# Side-chain swaps in an antibody Fv against CsgC

The target is the curli assembly protein CsgC from Alcaligenaceae, possibly a single domain of the full protein.

Target sequence: MITADSDIQAWLEAASRAQPSLIVPYVRSGHQATLRYRVEASKEGRSGKSVLKQGGSVTIYPGQAVNLGTMSLTREAGDVCSVVLSLYEKEKIVGNYRFDCPQISRGD

Starting heavy and light variable domains: VH: DVQLVESGGGLVQPGGSLRLSCTVSGISVSNNLMTWVRQAPGKGLEYIGYIDKYGETDYADSVKGRFTISKDTSKNTVYLQMNSLRAEDTAVYYCARLVEALLGLDLWGQGTLVTVSS VL: DIQMTQSPSTLSASVGDRVTITCQSSQNVGDDYGISWYQQKPGKAPKLLIYWASELKSGVPSRFSGSGSGTEFTLTISSLQPDDFATYYCAGADFDYRVTFGQGTKLEIK

The two are predicted to dock like this:
Amino acid sequence: MITADSDIQAWLEAASRAQPSLIVPYVRSGHQATLRYRVEASKEGRSGKSVLKQGGSVTIYPGQAVNLGTMSLTREAGDVCSVVLSLYEKEKIVGNYRFDCPQISRGD
Amino acid sequence: DVQLVESGGGLVQPGGSLRLSCTVSGISVSNNLMTWVRQAPGKGLEYIGYIDKYGETDYADSVKGRFTISKDTSKNTVYLQMNSLRAEDTAVYYCARLVEALLGLDLWGQGTLVTVSS
Amino acid sequence: DIQMTQSPSTLSASVGDRVTITCQSSQNVGDDYGISWYQQKPGKAPKLLIYWASELKSGVPSRFSGSGSGTEFTLTISSLQPDDFATYYCAGADFDYRVTFGQGTKLEIK
Repeated sequence: MITADSDIQAWLEAASRAQPSLIVPYVRSGHQATLRYRVEASKEGRSGKSVLKQGGSVTIYPGQAVNLGTMSLTREAGDVCSVVLSLYEKEKIVGNYRFDCPQISRGD
Repeated sequence: DVQLVESGGGLVQPGGSLRLSCTVSGISVSNNLMTWVRQAPGKGLEYIGYIDKYGETDYADSVKGRFTISKDTSKNTVYLQMNSLRAEDTAVYYCARLVEALLGLDLWGQGTLVTVSS
Repeated sequence: DIQMTQSPSTLSASVGDRVTITCQSSQNVGDDYGISWYQQKPGKAPKLLIYWASELKSGVPSRFSGSGSGTEFTLTISSLQPDDFATYYCAGADFDYRVTFGQGTKLEIK
């Protein structure tokens, strides 16, 4: 794990019962930045491995959280699921974050 | 210092097979997306395909079904297995790294020549 | 698939000239599609000059620049140097890692 610039924070939106398969990465910066990003969401379980990939660019204004797009990855019980977010400014890595996929409590 | 070195080129008859190697130093093939690109004599560049860090591959239509990309991470080496070779496969074959953040091929080997001729 | 059409095929120029090479994509592309430019000298591997249409690769002289969006992209050399006589290729790539090269532009000394 790379220690990110203390000025940049990243997270995943909390899981929602309405759309339990969504993965929505967010980023915030204390300074204005134009970043390129790459998101890889992957799961591995009994059915094998699945990988989704997205990327693009975003301009971040100080203090505002920015949505990096939405991915949908359906998961089954027992799956190992993770998300890797990479942030670049030109050729420089300015953030590399690993998350577990969002989890929800299912009503029994 | 990063270096990509192709080897295994040579003369082969139509219908034959040949395996190219790309030996890599300075970066790990297990953490990088590696590609093959070819260039027929006097012609332009043609993308062949890739192998990603998960071992997933894809290929250009012109070689799909005949060529297979693989890797041996213990030897830090990428391979191009070429089967059912045709005269139009005659080219210099380059391995190159695709940097996902740049969508660009930032590191290239010097190439190895494959000649397909009777 | 997206095709890249490059023009001109051959360009003659003198040291000190400003030159422009054009690359057109077969369909409109957005910021999830990468346009790159490569320089290749005879007997050598290509060298990456520009990525994401306009970003200069580290170590590449600042006389090289790229621009464009949508369907039309250009590589400009602001003051041609002797070392710049080479063949230039544009390429497009997406996050499925499909790469398509233009056919090349040979830049020759006049």

The site is a stretch of the target's strands carrying Arg36, Arg38, Glu40, Lys53 and Tyr88, together with a loop holding Lys90 and Glu91. Numbering runs sequentially along each chain and follows no antibody scheme. Antibody residues are marked heavy or light, and all others belong to the target.

Nothing here is measured: the structures are predictions, and each outcome comes from comparing how well the modelled interfaces rate. Every mutant is made from and compared with the best design so far, called the parent sequence.

## Heavy Y54K / light Y51R / light L56N

Heavy Tyr54 in CDR-H2 grazes target Glu40. Light Tyr51, a framework residue, rests against target Glu91, which light Leu56 in CDR-L2 only brushes.

The mutant ranks far worse. It cannot be placed reliably on the target, so there are no new contacts to read. Positive charges near glutamates look reasonable on paper, but they come at the price of both aromatic rings. With three swaps at once, the cause is unresolved.

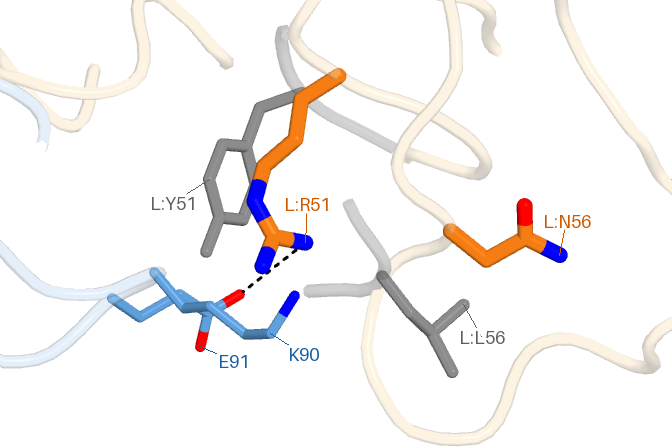
Light Y51R and L56N near target Lys90 and Glu91, with old side chains gray, new ones orange and target residues blue. Only one of the repeated predictions is pictured each time, with dashes for its possible hydrogen bonds; the description keeps to bonds found in a majority of the models.

## Light F95Y

Light Phe95 in CDR-L3 lies against target Arg38 and Gly55.

Predicted affinity rises, and the swap enters the parent sequence. Tyrosine keeps the same partners and shows no new hydrogen bond, so the contacts do not explain the gain. Its hydroxyl may simply suit these polar surroundings while the ring preserves the packing.

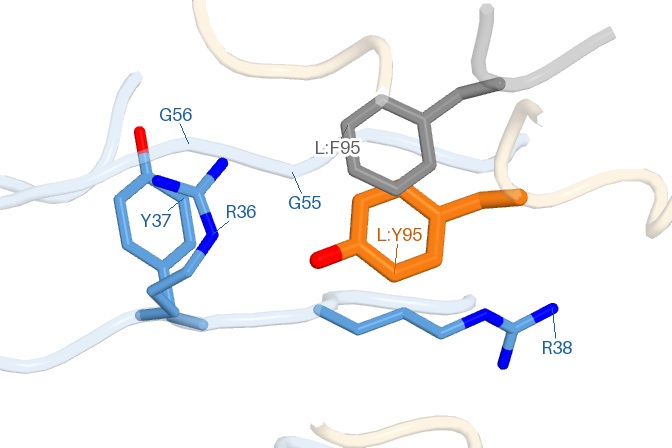
Light F95Y with target Arg36, Tyr37, Arg38, Gly55 and Gly56.

## Heavy L102V / light D32G

Heavy Leu102 in CDR-H3 leans on target Glu91. Light Asp32 in CDR-L1 makes glancing contact with target Arg36 and Gly55.

The ranking is essentially unchanged, and the parent sequence stays. Valine still reaches Glu91, glycine has no consistent partner, and the pose shifts. Heavy Tyr50 gains a hydrogen bond to target Lys53 and heavy Tyr54 meets Val84, but heavy Asp52 approaches the like-charged Glu40. Light Asp31 loses Arg36 and light Lys57 loses Glu91. These changes probably offset one another.

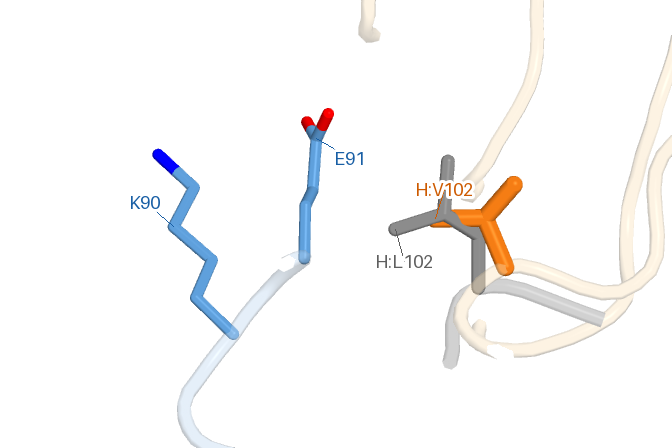
Heavy L102V beside target Lys90 and Glu91.

## Heavy L102F

Heavy Leu102, in contact with target Glu91, is now swapped alone.

This mutant underperforms in silico and is dropped. Its placement is too uncertain to assign contacts. Since valine was tolerated in the previous pair, a rigid ring may be too bulky for this spot.

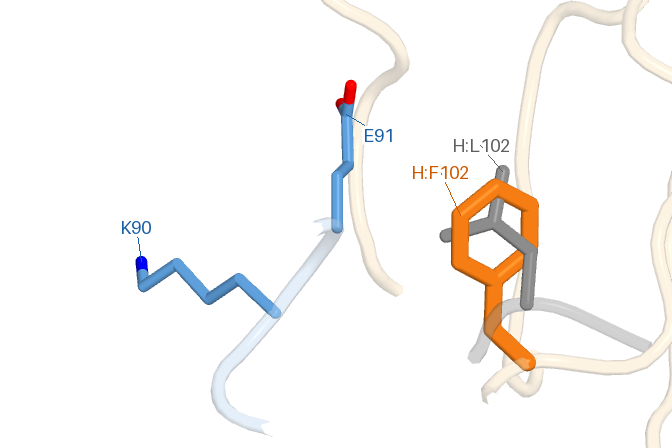
Heavy L102F laid onto the earlier design's pose, near target Lys90 and Glu91.

## Light Y51R

Light Tyr51 sits against target Glu91, and this time its swap to arginine comes without companions.

Predicted affinity falls sharply, again with no dependable pose. This swap is therefore enough to cause a loss of the kind seen in the first mutant. The ring presumably provides a packing surface that a flexible cation cannot replace, even beside an acid.

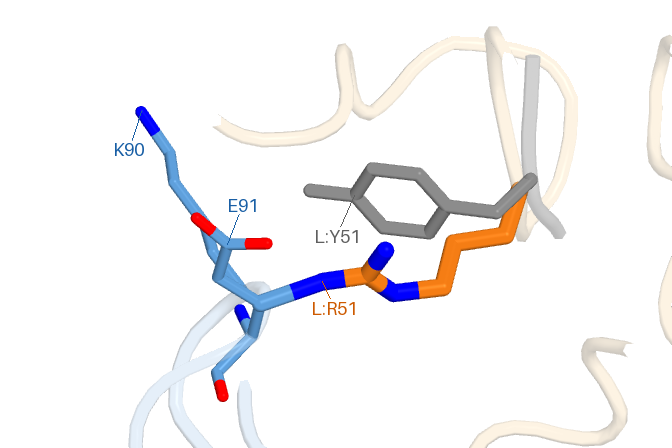
Light Y51R next to target Lys90 and Glu91.

## Heavy V99S / light Y97D

Heavy Val99 in CDR-H3 has no lasting contact with the target. Light Tyr97 in CDR-L3 hydrogen-bonds to target Arg38.

The pair ranks far better, and both swaps are carried forward. Light Asp97 forms salt bridges with target Arg38 and Lys53, while heavy Ser99 remains out of contact. CDR-H2 also engages: heavy Asp52 pairs with target Lys53, heavy Lys53 pairs with target Glu40, and heavy Tyr54 hydrogen-bonds to that same glutamate. An acid between basic side chains is an appealing explanation, but the serine could contribute through loop shape, and the two are not tested separately.

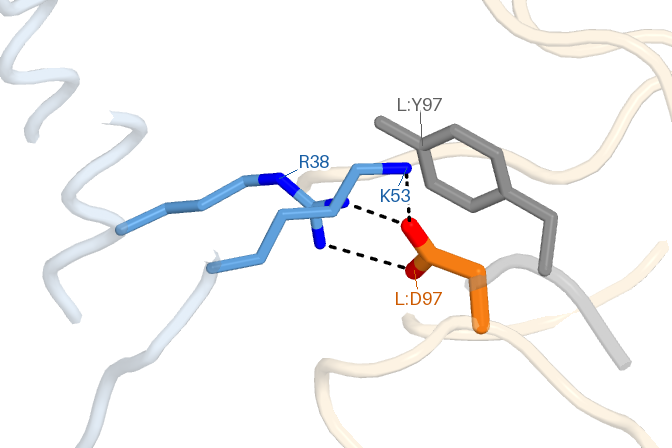
Light Y97D with target Arg38 and Lys53.

## Heavy L33I / light L56F

Heavy Leu33 in CDR-H1 skims target Lys53, and light Leu56 skims target Glu91.

Predicted affinity holds level, so neither swap is kept. Heavy Ile33 now brushes Arg38, and light Phe56 stays in faint contact with Glu91. Both positions seem peripheral enough to accept another hydrophobic side chain.

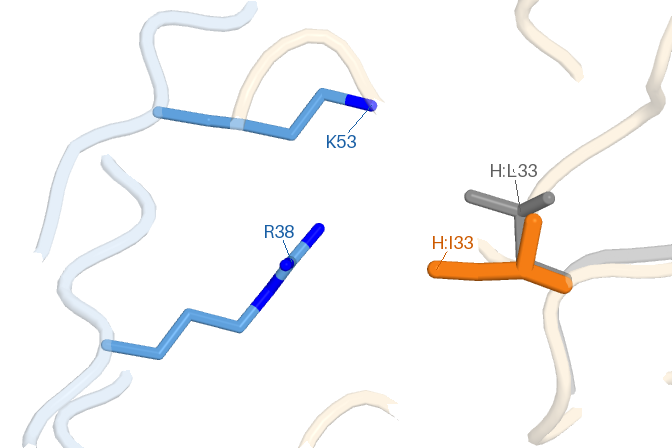
Heavy L33I near target Arg38 and Lys53.

## Heavy D52R / heavy A101L / light D31E

Heavy Asp52 forms a salt bridge with target Lys53, and heavy Ala101 in CDR-H3 nestles against Tyr88. Light Asp31 in CDR-L1 has a backbone hydrogen bond to Arg36, and both touches Ser57 and bonds to its backbone.

The mutant underperforms by a wide margin and is discarded. Heavy Arg52 puts positive charge beside target Lys53, and heavy Tyr54 loses its hold on Glu40 and Lys49. Light Glu31 keeps Arg36 but gives up Ser57, while heavy Leu101 still meets Tyr88. Repulsion in place of a salt bridge is a likely contributor, though it is not isolated.

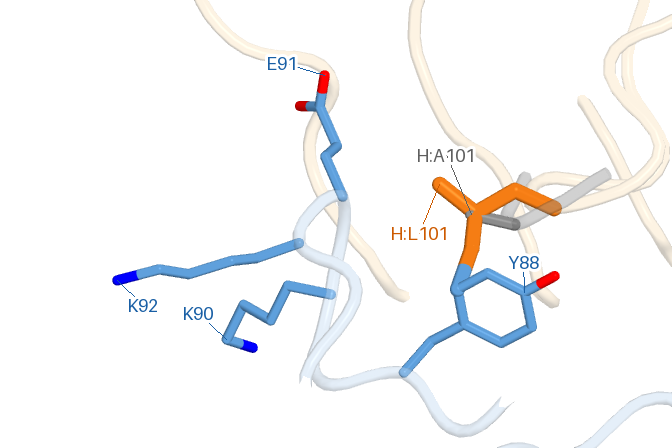
Heavy A101L with target Tyr88, Lys90, Glu91 and Lys92.

## Light Y51Q

In the current parent sequence, light Tyr51 lies across target Lys90 and Glu91.

With glutamine, predicted affinity falls steeply. The new side chain hardly reaches Glu91, light Lys57 loses its packing there, and light Ser58 loses its backbone hydrogen bond to it. Light Asp31 also loses its bond to Ser57. New contacts from heavy Glu100 to Arg38 and heavy Leu102 to Lys90 do not compensate. The tyrosine, which stays, appears to support its neighbours' contacts as well as its own.

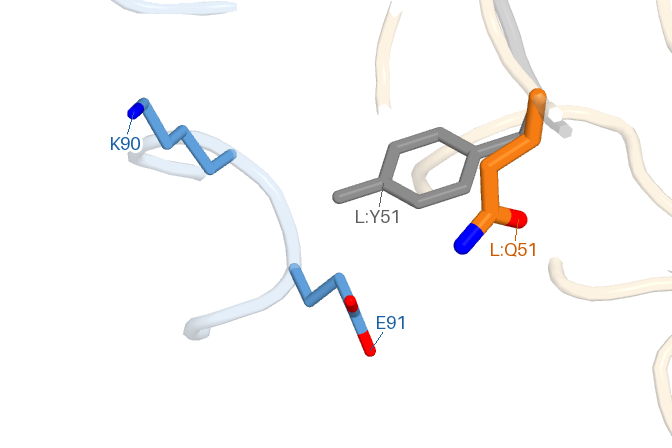
Light Y51Q beside target Lys90 and Glu91.

## Heavy E100P / heavy L103G / light E55D

In CDR-H3, heavy Glu100 packs and forms a salt bridge with target Arg38, but also sits near the like-charged Glu40. Heavy Leu103 grazes Arg38. Light Glu55 in CDR-L2 pairs with target Lys90.

This combination ranks far worse and is set aside. Heavy Pro100 settles against Tyr88, heavy Gly103 is out of contact, and light Asp55 bridges both Arg36 and Lys90. Meanwhile light Asp31 loses its hydrogen bonds to Arg36 and Ser57, and heavy Glu56 leaves Val51. Glycine may loosen CDR-H3, or the shorter acid may pull the light chain out of position.

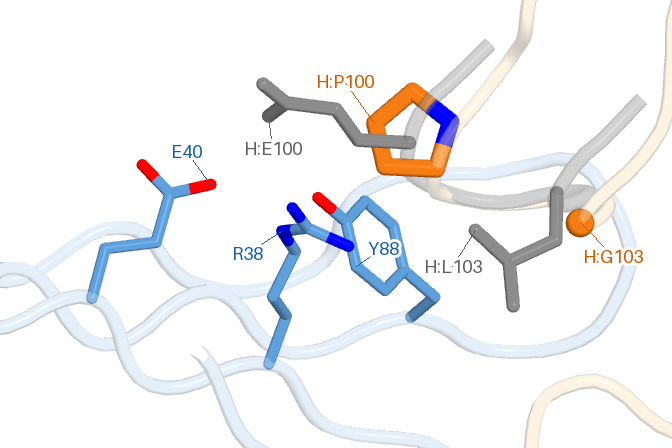
Heavy E100P and L103G with target Arg38, Glu40 and Tyr88.

## Heavy E56Q / heavy T57I / heavy E100P

In CDR-H2, heavy Glu56 rests on target Val51 and heavy Thr57 has no regular partner. Heavy Glu100 again sits between attraction to target Arg38 and repulsion from Glu40.

The mutant outperforms the parent sequence in silico and replaces it. Heavy Gln56 keeps Val51, heavy Ile57 stays clear of the target, and heavy Pro100 fits against Arg38 and Tyr88. Removing an acid near Glu40 and stiffening the loop may outweigh the lost salt bridge. Proline also appeared in the previous mutant, so its value cannot be separated from its companions.

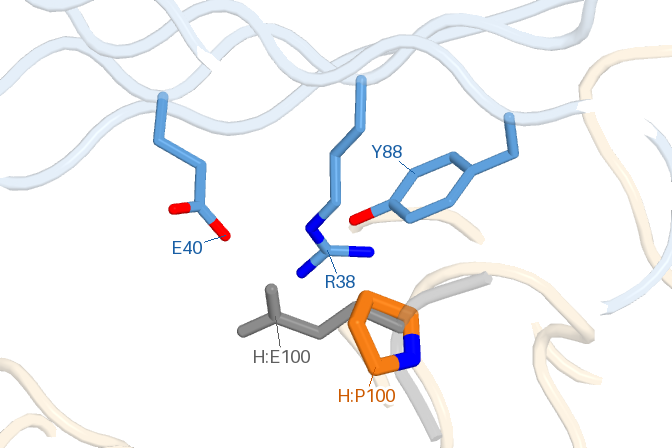
Heavy E100P among target Arg38, Glu40 and Tyr88.

## Heavy A101L / heavy L102E / heavy L103F

Along CDR-H3, heavy Ala101 contacts target Tyr88, heavy Leu102 contacts Glu91, and heavy Leu103 just reaches Arg38.

A large fall in predicted affinity follows, and the parent sequence stands. Heavy Leu101 spreads over Tyr88, Glu91 and Lys92, heavy Glu102 disengages, and heavy Phe103 remains marginal. Light Tyr95 gains target Gly56, but heavy Pro100 loses Arg38, light Asp31 loses Ser57, and light Asp97 nears Glu40. Added bulk and an acid facing Glu91 may together displace the loop.

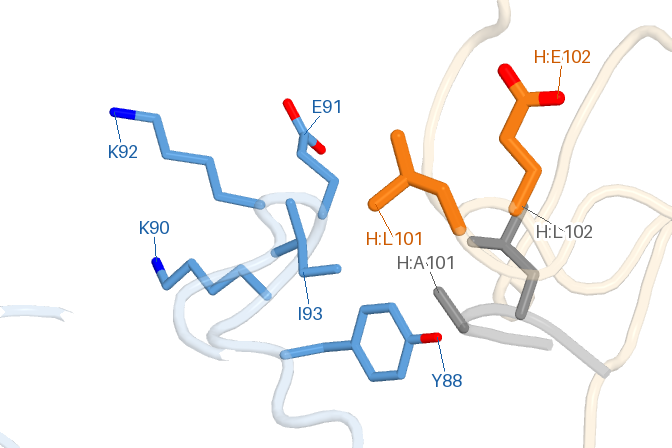
Heavy A101L and L102E with target Tyr88, Lys90, Glu91, Lys92 and Ile93.

## Light D97E

Light Asp97 holds salt bridges to target Arg38 and Lys53.

The longer acid ranks about the same, so aspartate remains. Glutamate keeps both bridges. Heavy Tyr54 and light Tyr95 pick up target Lys53 and light Tyr51 bonds to the Glu91 backbone, while heavy Pro100 loses Tyr88. Charge seems to matter more than length here.

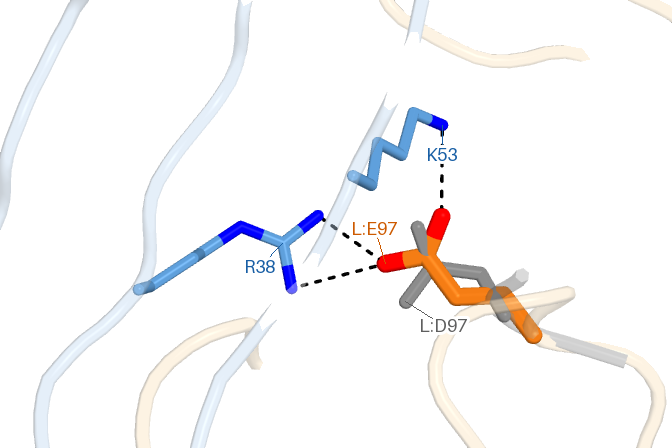
Light D97E with target Arg38 and Lys53.

## Light Y51L

Light Tyr51, lying against target Glu91, is exchanged for an aliphatic side chain.

Predicted affinity falls, and the swap is not kept. Leucine makes no stable target contact. Light Asp31 loses Arg36 and Ser57, although light Asp32 gains Gly56 and light Glu55 gains a salt bridge to Arg36. Leucine costs less than arginine or glutamine did in their parent sequences, but hydrophobicity alone apparently cannot supply the tyrosine's reach and shape.

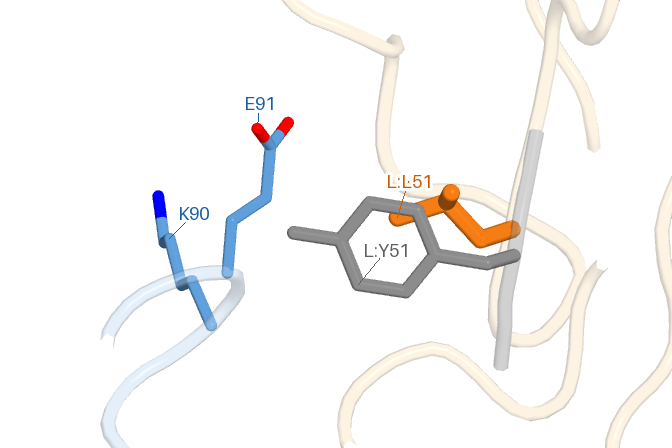
Light Y51L near target Lys90 and Glu91.

## Heavy L102D / light S58H / light Y95P

Heavy Leu102 touches target Glu91, which light Ser58 in CDR-L2 holds through hydrogen bonds, including a backbone one. Light Tyr95 covers target Arg38, Gln54 and Gly55.

The mutant ranks far worse and is rejected. Heavy Asp102 brings negative charge next to Glu91, light His58 scarcely reaches that residue, and light Pro95 only brushes Arg38 and Lys53. Heavy Ala101 gains Glu91, but heavy Pro100 loses Arg38. Each swap removes a useful-looking interaction, so none can be blamed alone.

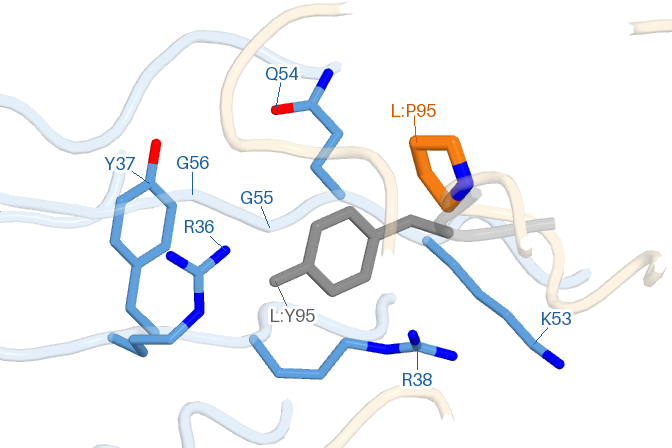
Light Y95P with target Arg36, Tyr37, Arg38, Lys53, Gln54, Gly55 and Gly56.

## The final design

The best design carries heavy E56Q/T57I/V99S/E100P and light F95Y/Y97D. It ranks far better than the start, and its interface is predicted with confidence.

Final sequences: VH: DVQLVESGGGLVQPGGSLRLSCTVSGISVSNNLMTWVRQAPGKGLEYIGYIDKYGQIDYADSVKGRFTISKDTSKNTVYLQMNSLRAEDTAVYYCARLSPALLGLDLWGQGTLVTVSS VL: DIQMTQSPSTLSASVGDRVTITCQSSQNVGDDYGISWYQQKPGKAPKLLIYWASELKSGVPSRFSGSGSGTEFTLTISSLQPDDFATYYCAGADYDDRVTFGQGTKLEIK

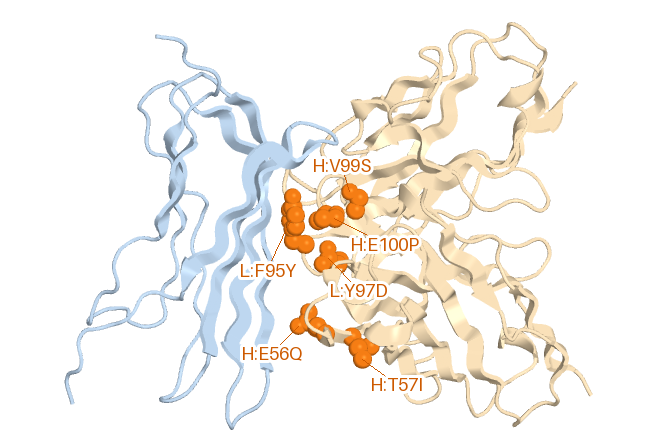
The final complex, with the target pale blue, the antibody pale orange and side chains that differ from the start as orange spheres.

## What the predictions favor against CsgC

On the strands, the predictions favor matched charges framed by rings. Either acid at light 97 bridges target Arg38 and Lys53, heavy Asp52 also pairs with target Lys53, and heavy Lys53 answers Glu40. Tyrosine is preferred to phenylalanine at light 95, and heavy Tyr54 spans Glu40, Ser42, Lys49 and Val51. Light Asp31 and Trp52 meet Arg36, while compact heavy Pro100 and Ala101 fit against Tyr88.

At the target loop, the clearest preference is tyrosine at light 51, where arginine, glutamine and leucine each lower predicted affinity. Around it, light Glu55 pairs with Lys90, light Lys57 and Ser58 hold Glu91, and heavy 102 suits a modest aliphatic side chain better than phenylalanine.

The predictions also argue against an acid at heavy 102, a positive charge at heavy 52, extra bulk at heavy 101 and proline at light 95, although these appear only in combined mutants. Across the site, a new contact or salt bridge seems worth having only if the surrounding contacts survive.